# Learning What a Binder Needs, One Edit at a Time: A Worked Example

The target is HK97 gp10 family phage protein, from Duganella.

Target sequence: MAGSFSADLTSFIRHAGGNIDKAHRMAVVLVAQGVVMGSPVDTGRFRGNWQFGKVLPQGVLPTLDTSGAAAIARIAGQTVGIKPGGEVWVVNNLPYAGKLEYGYSQQAPSGMVRVTLANLPAALENYVRGLQ

Starting binder sequence, the first reference: DEFEIEIVDDDGGVYAIRWVFPEIPRTKAELLEERRRAKRAARRGEGEERTAASIYVAILDLILDFLDNN

Folding the sequences together gives this model.
Amino acid sequence: MAGSFSADLTSFIRHAGGNIDKAHRMAVVLVAQGVVMGSPVDTGRFRGNWQFGKVLPQGVLPTLDTSGAAAIARIAGQTVGIKPGGEVWVVNNLPYAGKLEYGYSQQAPSGMVRVTLANLPAALENYVRGLQ
Amino acid sequence: DEFEIEIVDDDGGVYAIRWVFPEIPRTKAELLEERRRAKRAARRGEGEERTAASIYVAILDLILDFLDNN
Repeated sequence: MAGSFSADLTSFIRHAGGNIDKAHRMAVVLVAQGVVMGSPVDTGRFRGNWQFGKVLPQGVLPTLDTSGAAAIARIAGQTVGIKPGGEVWVVNNLPYAGKLEYGYSQQAPSGMVRVTLANLPAALENYVRGLQ
Repeated sequence: DEFEIEIVDDDGGVYAIRWVFPEIPRTKAELLEERRRAKRAARRGEGEERTAASIYVAILDLILDFLDNN
């Protein structure tokens, strides 16, 4: 009885902590997905240059990513094990990133960052609905 | 130790989302209280502040859903 209660409490504490970390990571991954997939595509240079870091990433990547799959997978891998209690960054360091956010390309007339953040509550809610 | 989202545009060509994820209460009762506070902020805020609060509510809802399904 006491051992069973103690084991149940320990499992609950681990689940609560793990669930907070999981929710945090999912939100960051959904942000990455939104900005990558919302980015205009020509060569895939801009779309492929979204980066994640616990310290603001510097520089640009030499990659081209027309589908966005490699960029999203890279960021998803980088978010494994992130913890609350600090800051994280999602960045595009290409010099024309601001122009693209404010509609320079017809592919993203409202940009990708503002749209992603505005849609994020709905994206999280849809994820919750899919967890049956 | 507040949930924050800030869009940073540096004239040097950086366009970034700075995301601050605070220490989150671990009990359901504390999570529900934090959610109530975040909902009030979402109703009373404007612009980016309102957007950040709305995102925080959605994250807290996801955490609560995980707890209810485990």

Every structure here, and every gain, loss or lack of change in affinity, is a computed estimate rather than a measurement.

## 1. P22F + I55M

This design put two edits into the reference, the best binder so far, and was expected to reduce affinity sharply; the reference was kept. P22 sits in a binder loop and only grazed target P84 and G85. I55, on the binder's second helix, lay against target L117, L120 and P121. With both edits, the model no longer settled on a dependable arrangement, so there are no new contacts to compare. Methionine is also hydrophobic, so polarity offers no explanation, and the two edits cannot be separated.

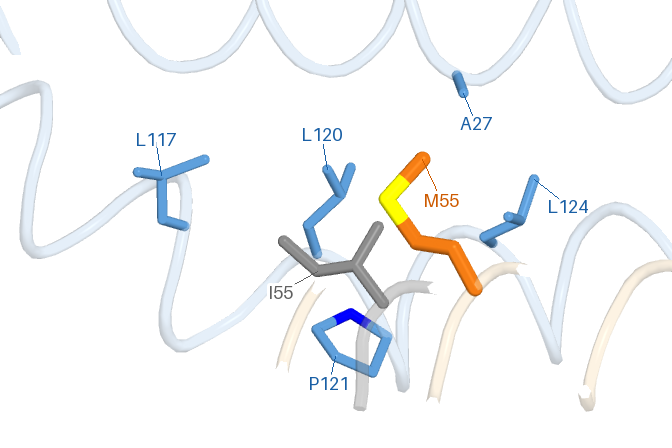
I55M beside target A27, L117, L120, P121 and L124, with the old side chain in gray, the new one in orange and the target's residues in blue. Dashes in these pictures mark polar contacts in a single prediction; the discussion ignores those that don't recur across predictions.

## 2. S54F

Exchanging this small polar serine for a large aromatic residue was expected to leave affinity about the same, so the reference did not change. S54 is on the binder's second helix, next door to I55, yet it made only slight contact with target P121. F54 did no more. The extra bulk probably found little of the target to cover.

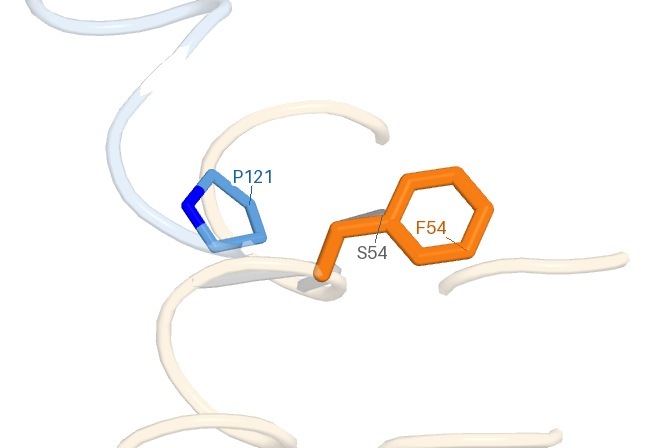
S54F near target P121.

## 3. I7Y + V20I

Together these edits were expected to reduce affinity, and neither was carried forward. On the binder's first strand, I7 had rested against target V113 and L117; Y7 touched R114 instead. On the second strand, V20 and its replacement I20 both contacted target E87. New backbone hydrogen bonds from binder G13 to target A97 and G98 did not rescue the design. Tyrosine's size and polar hydroxyl may suit this greasy patch poorly, although the pair was never split.

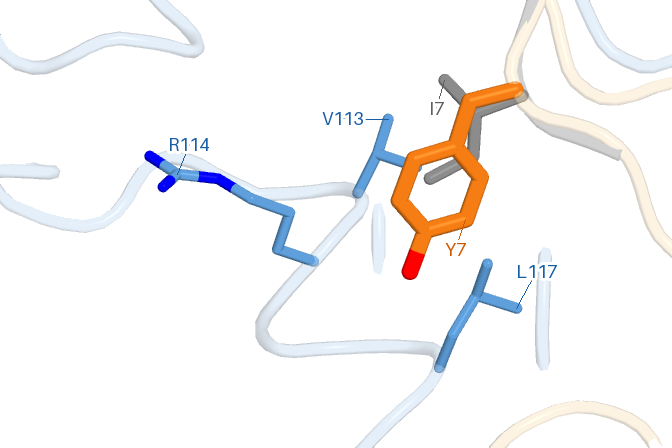
I7Y beside target V113, R114 and L117.

## 4. Y15P + E23I

This pair was expected to enhance affinity, and the design became the new reference, with P15 and I23 in place. Y15, in a binder loop, had shared a backbone hydrogen bond with target N92 and touched E101, Y102 and V113. P15 gave up that bond and nestled against A97 and E101. I23, in another loop, now rested on target P84, which E23 had only brushed. Elsewhere, binder D9 gained a hydrogen bond to target Y102. The compact proline may fit this site better than tyrosine, but two edits changed at once.

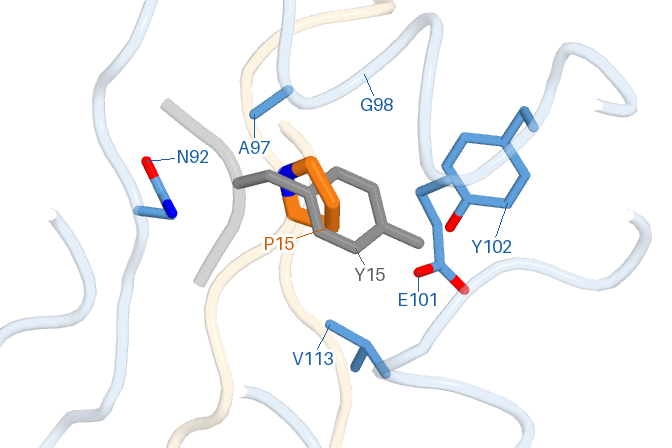
Y15P beside target N92, A97, G98, E101, Y102 and V113.

## 5. R18E + V20A

Here the design was expected to reduce affinity by a wide margin, so the reference stood. Both positions lie on the binder's second strand. R18 had formed a salt bridge with target E87 and covered W89, while V20 also touched E87. No reliable pose emerged for the edited binder. The likeliest reason is charge: E18 would bring a negative group toward the negative E87, where a positive one had been. The share due to V20A is unknown.

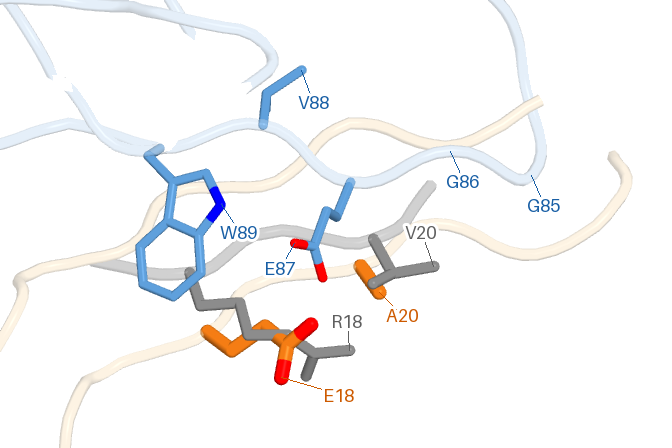
R18E and V20A, laid onto the earlier design's pose, near target G85, G86, E87, V88 and W89.

## 6. I23E

Returning this loop position to its original glutamate was expected to make little difference to affinity, and I23 stayed in the reference. I23 had rested on target P84; E23 merely skimmed P84 and G85, and binder F21 lost its contact with target I20. Losing a small hydrophobic contact at this spot apparently costs little. The result also hints that Y15P, rather than E23I, accounted for most of the earlier predicted gain.

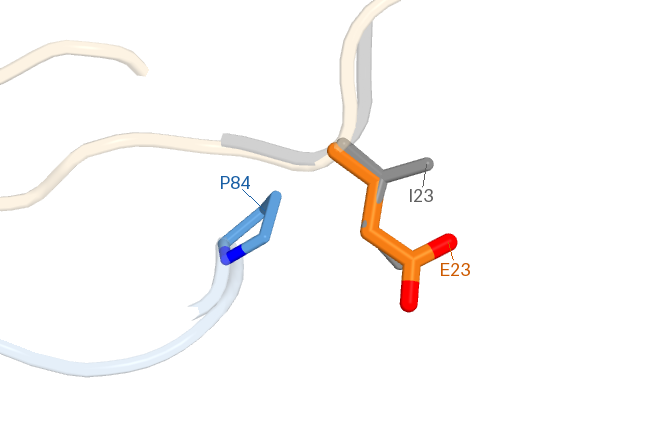
I23E near target P84.

## 7. I17D + A58V

The combination was expected to reduce affinity severely, and the reference remained as it was. I17, on the binder's second strand, had paired with target V90 through the backbone and set its side chain against V90 and V113. A58, on the second helix, had touched target P121 and L124. The model gave no trustworthy pose for the new pair. Placing a charged aspartate among hydrophobic valines is a probable cause, though A58V was not tested separately.

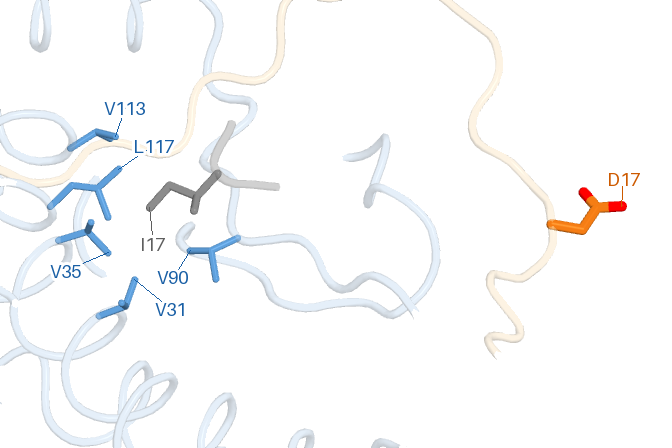
I17D, laid onto the earlier design's pose, near target V31, V35, V90, V113 and L117.

## 8. I17V + F66V

A milder change at position 17, joined by one at the far end of the second helix, was still expected to reduce affinity. The reference was retained. V17 kept the backbone hydrogen bond with target V90 but lost side-chain contact with V90 and V113. F66 had reached target N19, K22, A23 and L131; V66 kept only N19. Both new side chains are smaller, which plausibly left less hydrophobic surface covered, but their effects cannot be told apart.

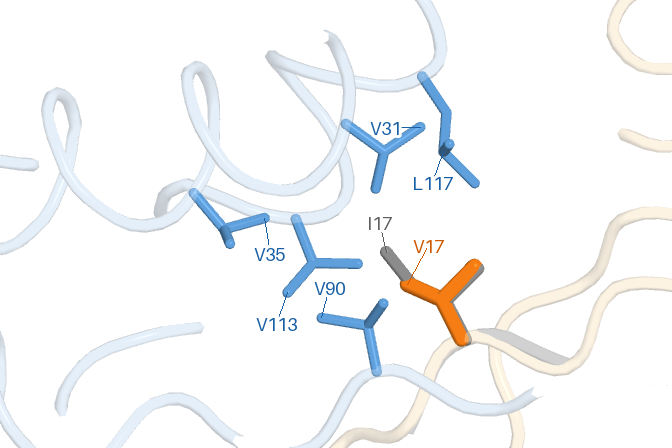
I17V near target V31, V35, V90, V113 and L117.

## 9. L67I

Affinity was expected to be essentially unchanged by this edit, which was not adopted. L67, near the end of the binder's second helix, had only a marginal contact with target N19, while I67 settled against it more fully. Leucine and isoleucine are equal in size and both greasy, so neither offers the polar asparagine a hydrogen-bonding partner from its side chain.

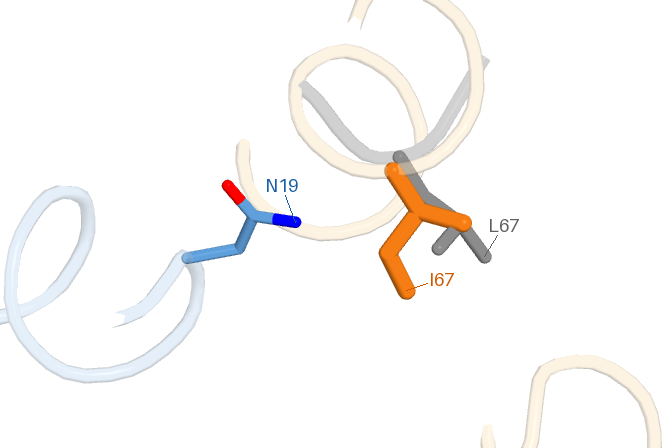
L67I beside target N19.

## 10. R18K + A58R

This double edit was expected to have a neutral effect, leaving the reference in place. K18 preserved both the salt bridge with target E87 and the contact with W89. On the second helix, R58 kept A58's neighbors, target P121 and L124, and added a salt bridge with E125. Meanwhile, binder T51 lost its contact with target L117. Lysine carries the same positive charge as arginine, which probably explains why position 18 accepted it. The additional salt bridge brought no clear predicted benefit.

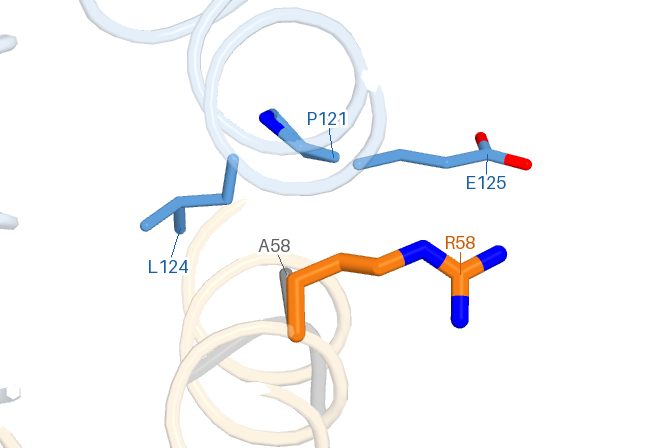
A58R beside target P121, L124 and E125.

## 11. G13L + A16M

Two larger hydrophobic side chains were expected to leave affinity roughly level, and the reference was unaltered. G13, in a binder loop, made only passing contact with target G98, as did L13. A16, on the second strand, had covered target W89 and V91; M16 held both and reached L56 as well. The longer side chain could touch more of the target, but the contacts do not show why this brought no gain.

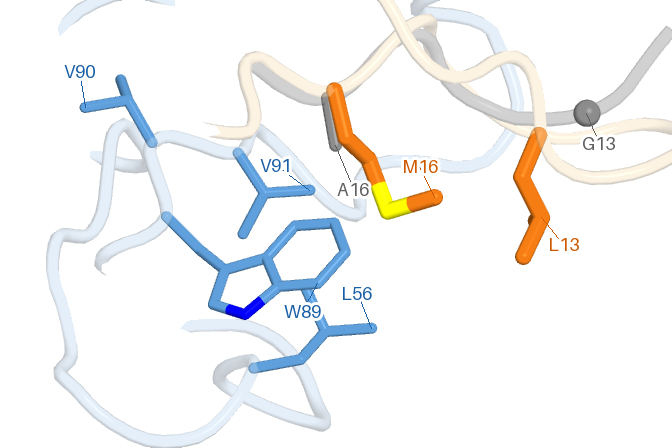
A16M and G13L near target L56, W89, V90 and V91.

## 12. P15L

Replacing the proline gained earlier with leucine was expected to produce no real change in affinity, so P15 stayed. L15 kept P15's contacts with target A97 and E101, added V113, and restored a backbone hydrogen bond with N92. Against that, binder D9 lost its hydrogen bond to target Y102, and binder I7 and V8 lost contacts with R114 and W89. These gains and losses may have roughly cancelled out.

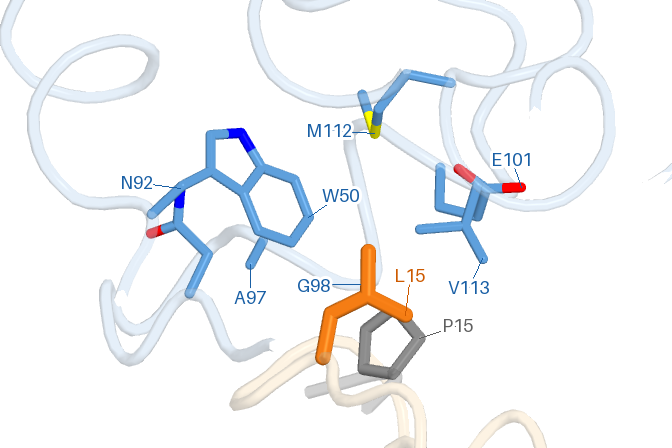
P15L near target W50, N92, A97, G98, E101, M112 and V113.

## 13. P25V + I55L

These edits were expected to reduce affinity drastically, and neither entered the reference. P25, in a binder loop, had just touched target I20. I55 had sat against target L120 and P121. Once again the model failed to find a convincing pose. Leucine matches isoleucine in size and greasiness, so simple chemistry does not explain the result, and P25V may have contributed.

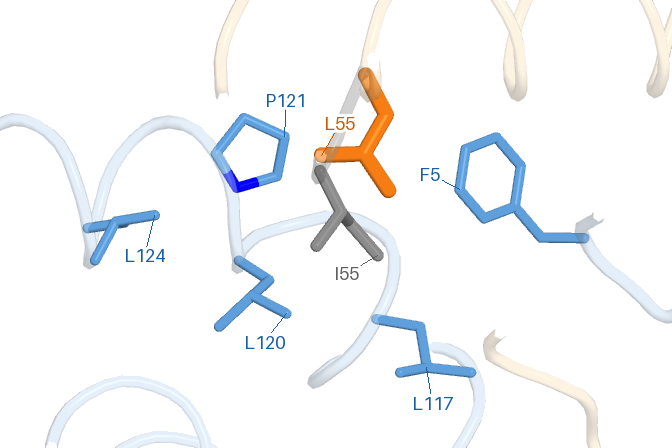
I55L near target F5, L117, L120, P121 and L124.

## 14. F66L + L67N

The design was expected to enhance affinity and became the reference, now carrying L66 and N67. F66 had spread over target N19, K22, A23 and L131. L66 touched only N19, but its backbone also formed a hydrogen bond to that residue. N67 added another hydrogen bond to N19, where L67 had made slight contact. Binder D65 gained one to target Q132. A polar partner for the polar N19 may be the advantage, though the two edits were not separated.

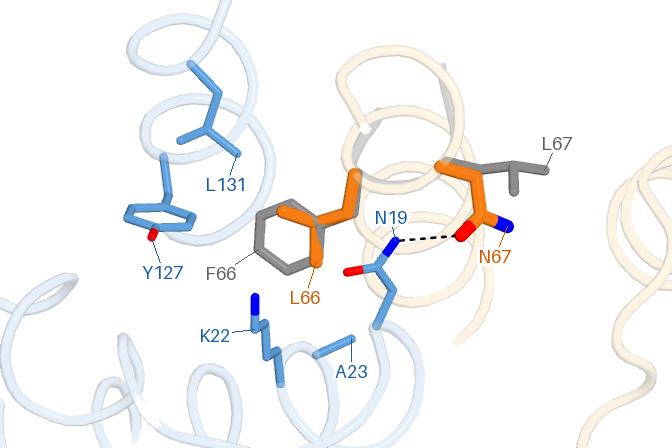
F66L and L67N near target N19, K22, A23, Y127 and L131.

## 15. V8A

Trimming this first-strand valine was expected to leave affinity much as it was, and the reference kept V8. Both V8 and A8 lay against target W89. Binder F21 lost a backbone hydrogen bond with target G86, without a clear predicted penalty. The smaller side chain evidently still sufficed for the contact with W89.

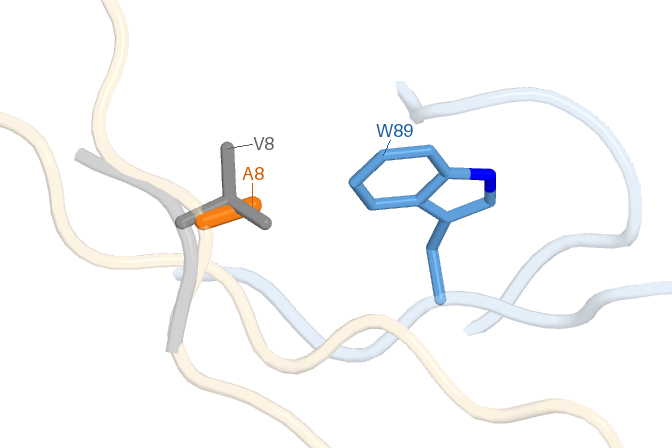
V8A beside target W89.

## 16. I63W

On its own, this edit was expected to reduce affinity very strongly, so I63 was retained. I63, on the binder's second helix, had fitted against target I20 and A23. W63 kept I20, lost A23 and touched N19. Binder I23 also came away from target P84, and D65 lost its hydrogen bond to Q132. Tryptophan is much larger than isoleucine and was probably too bulky for this site.

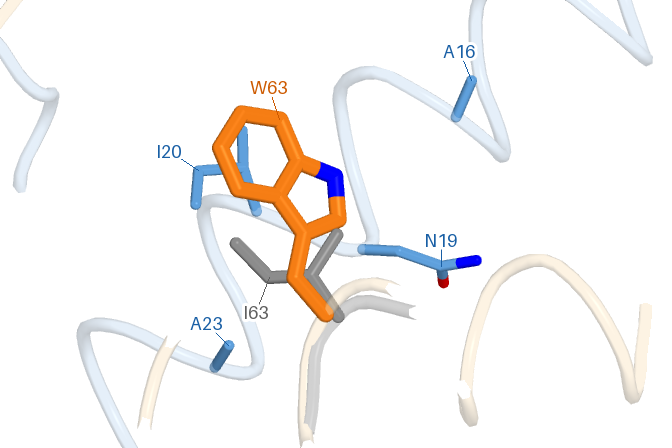
I63W near target A16, N19, I20 and A23.

## 17. W19M

This single edit was expected to enhance affinity, and M19 joined the reference. W19, on the binder's second strand, had met target A27, V28, V31 and V88. M19 let go of A27 but held the other three, along with the backbone hydrogen bond with V88. Binder F21 then picked up target A27 and I82. A slimmer hydrophobic side chain may suit this site better while leaving room for its neighbor.

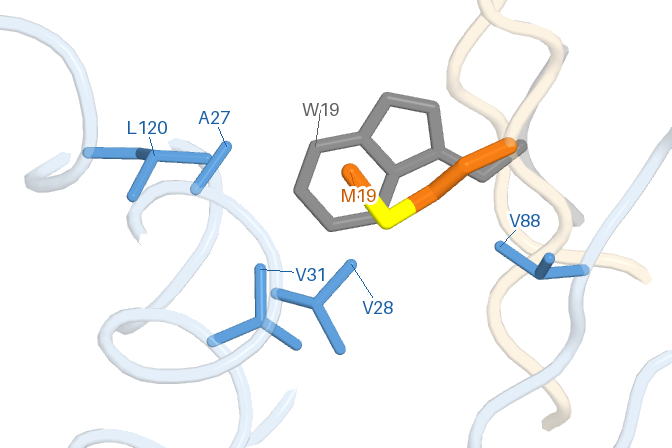
W19M beside target A27, V28, V31, V88 and L120.

## 18. I55M + L66I

A far lower affinity was expected from this pair, and the reference held. M55 actually touched more of the target than I55 had, adding A27 and L124 to L120 and P121. I66, however, lost L66's contact with target N19, including the backbone hydrogen bond. That loss may have contributed, but the contacts do not fully account for so large a drop.

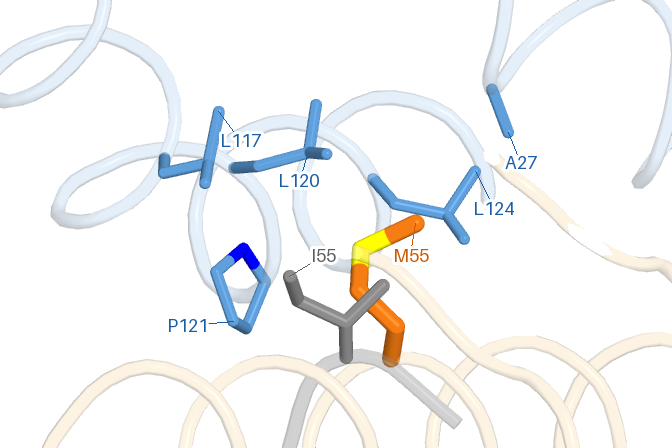
I55M near target A27, L117, L120, P121 and L124.

## 19. I7V + I24N

Affinity was expected to hold steady with these two edits, and neither was adopted. V7 kept target V113 but lost R114 and L117. N24, in a binder loop, stayed against target I20 and exchanged its contact with H24 for a hydrogen bond. Valine is smaller than isoleucine but still hydrophobic, which may be enough at position 7.

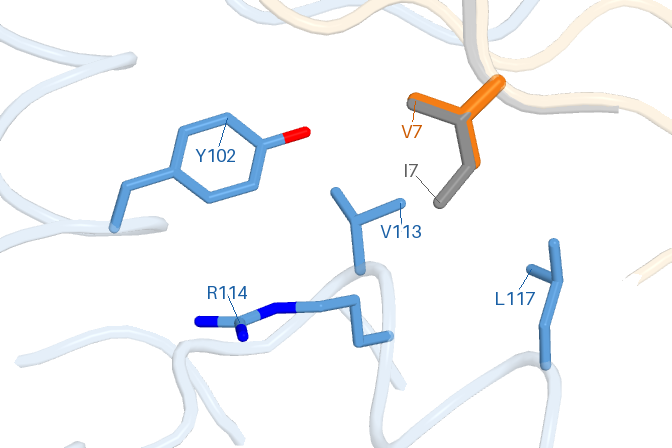
I7V near target Y102, V113, R114 and L117.

The best design overall was therefore the last reference, which carries Y15P, E23I, F66L, L67N and W19M. It was expected to enhance affinity greatly over the starting binder.

Final binder sequence: DEFEIEIVDDDGGVPAIRMVFPIIPRTKAELLEERRRAKRAARRGEGEERTAASIYVAILDLILDLNDNN

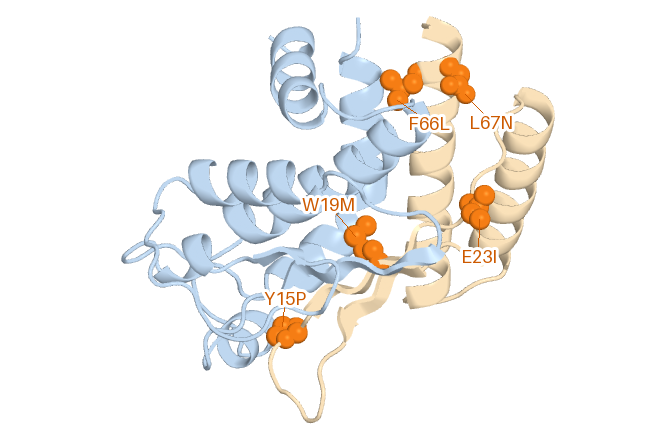
The whole final complex, with the target in pale blue, the binder in pale orange and the side chains that differ from the start shown as orange spheres.

## What this target wants from a binder

The predictions favor a hydrophobic core with well-sized side chains. On the binder's second strand, position 17 should be greasy and preferably isoleucine, facing target V90 and V113; aspartate and valine both fared worse, each alongside another edit. Position 19 favors methionine over tryptophan against V28, V31 and V88, a result from a single edit.

On the second helix, isoleucine is the safest choice at 63, where tryptophan alone was predicted to be very harmful. It is also the best-supported choice at 55, although methionine and leucine were only tried there with partners.

Charge matters at position 18. Arginine or lysine can pair with target E87, whereas glutamate appeared in a design that fared far worse. Near target N19, leucine at 66 with asparagine at 67 is favored as a pair. Proline at 15 looks better than tyrosine, and leucine serves about equally well.

Other positions seem forgiving: 8, 23 and 54 each took a single edit with little predicted change, and 13, 16 and 24 did so in pairs. Above all, the predictions advise against negative charge facing E87, charge among the valines, and oversized side chains against I20 and A23. More contacts alone did not reliably mean higher predicted affinity.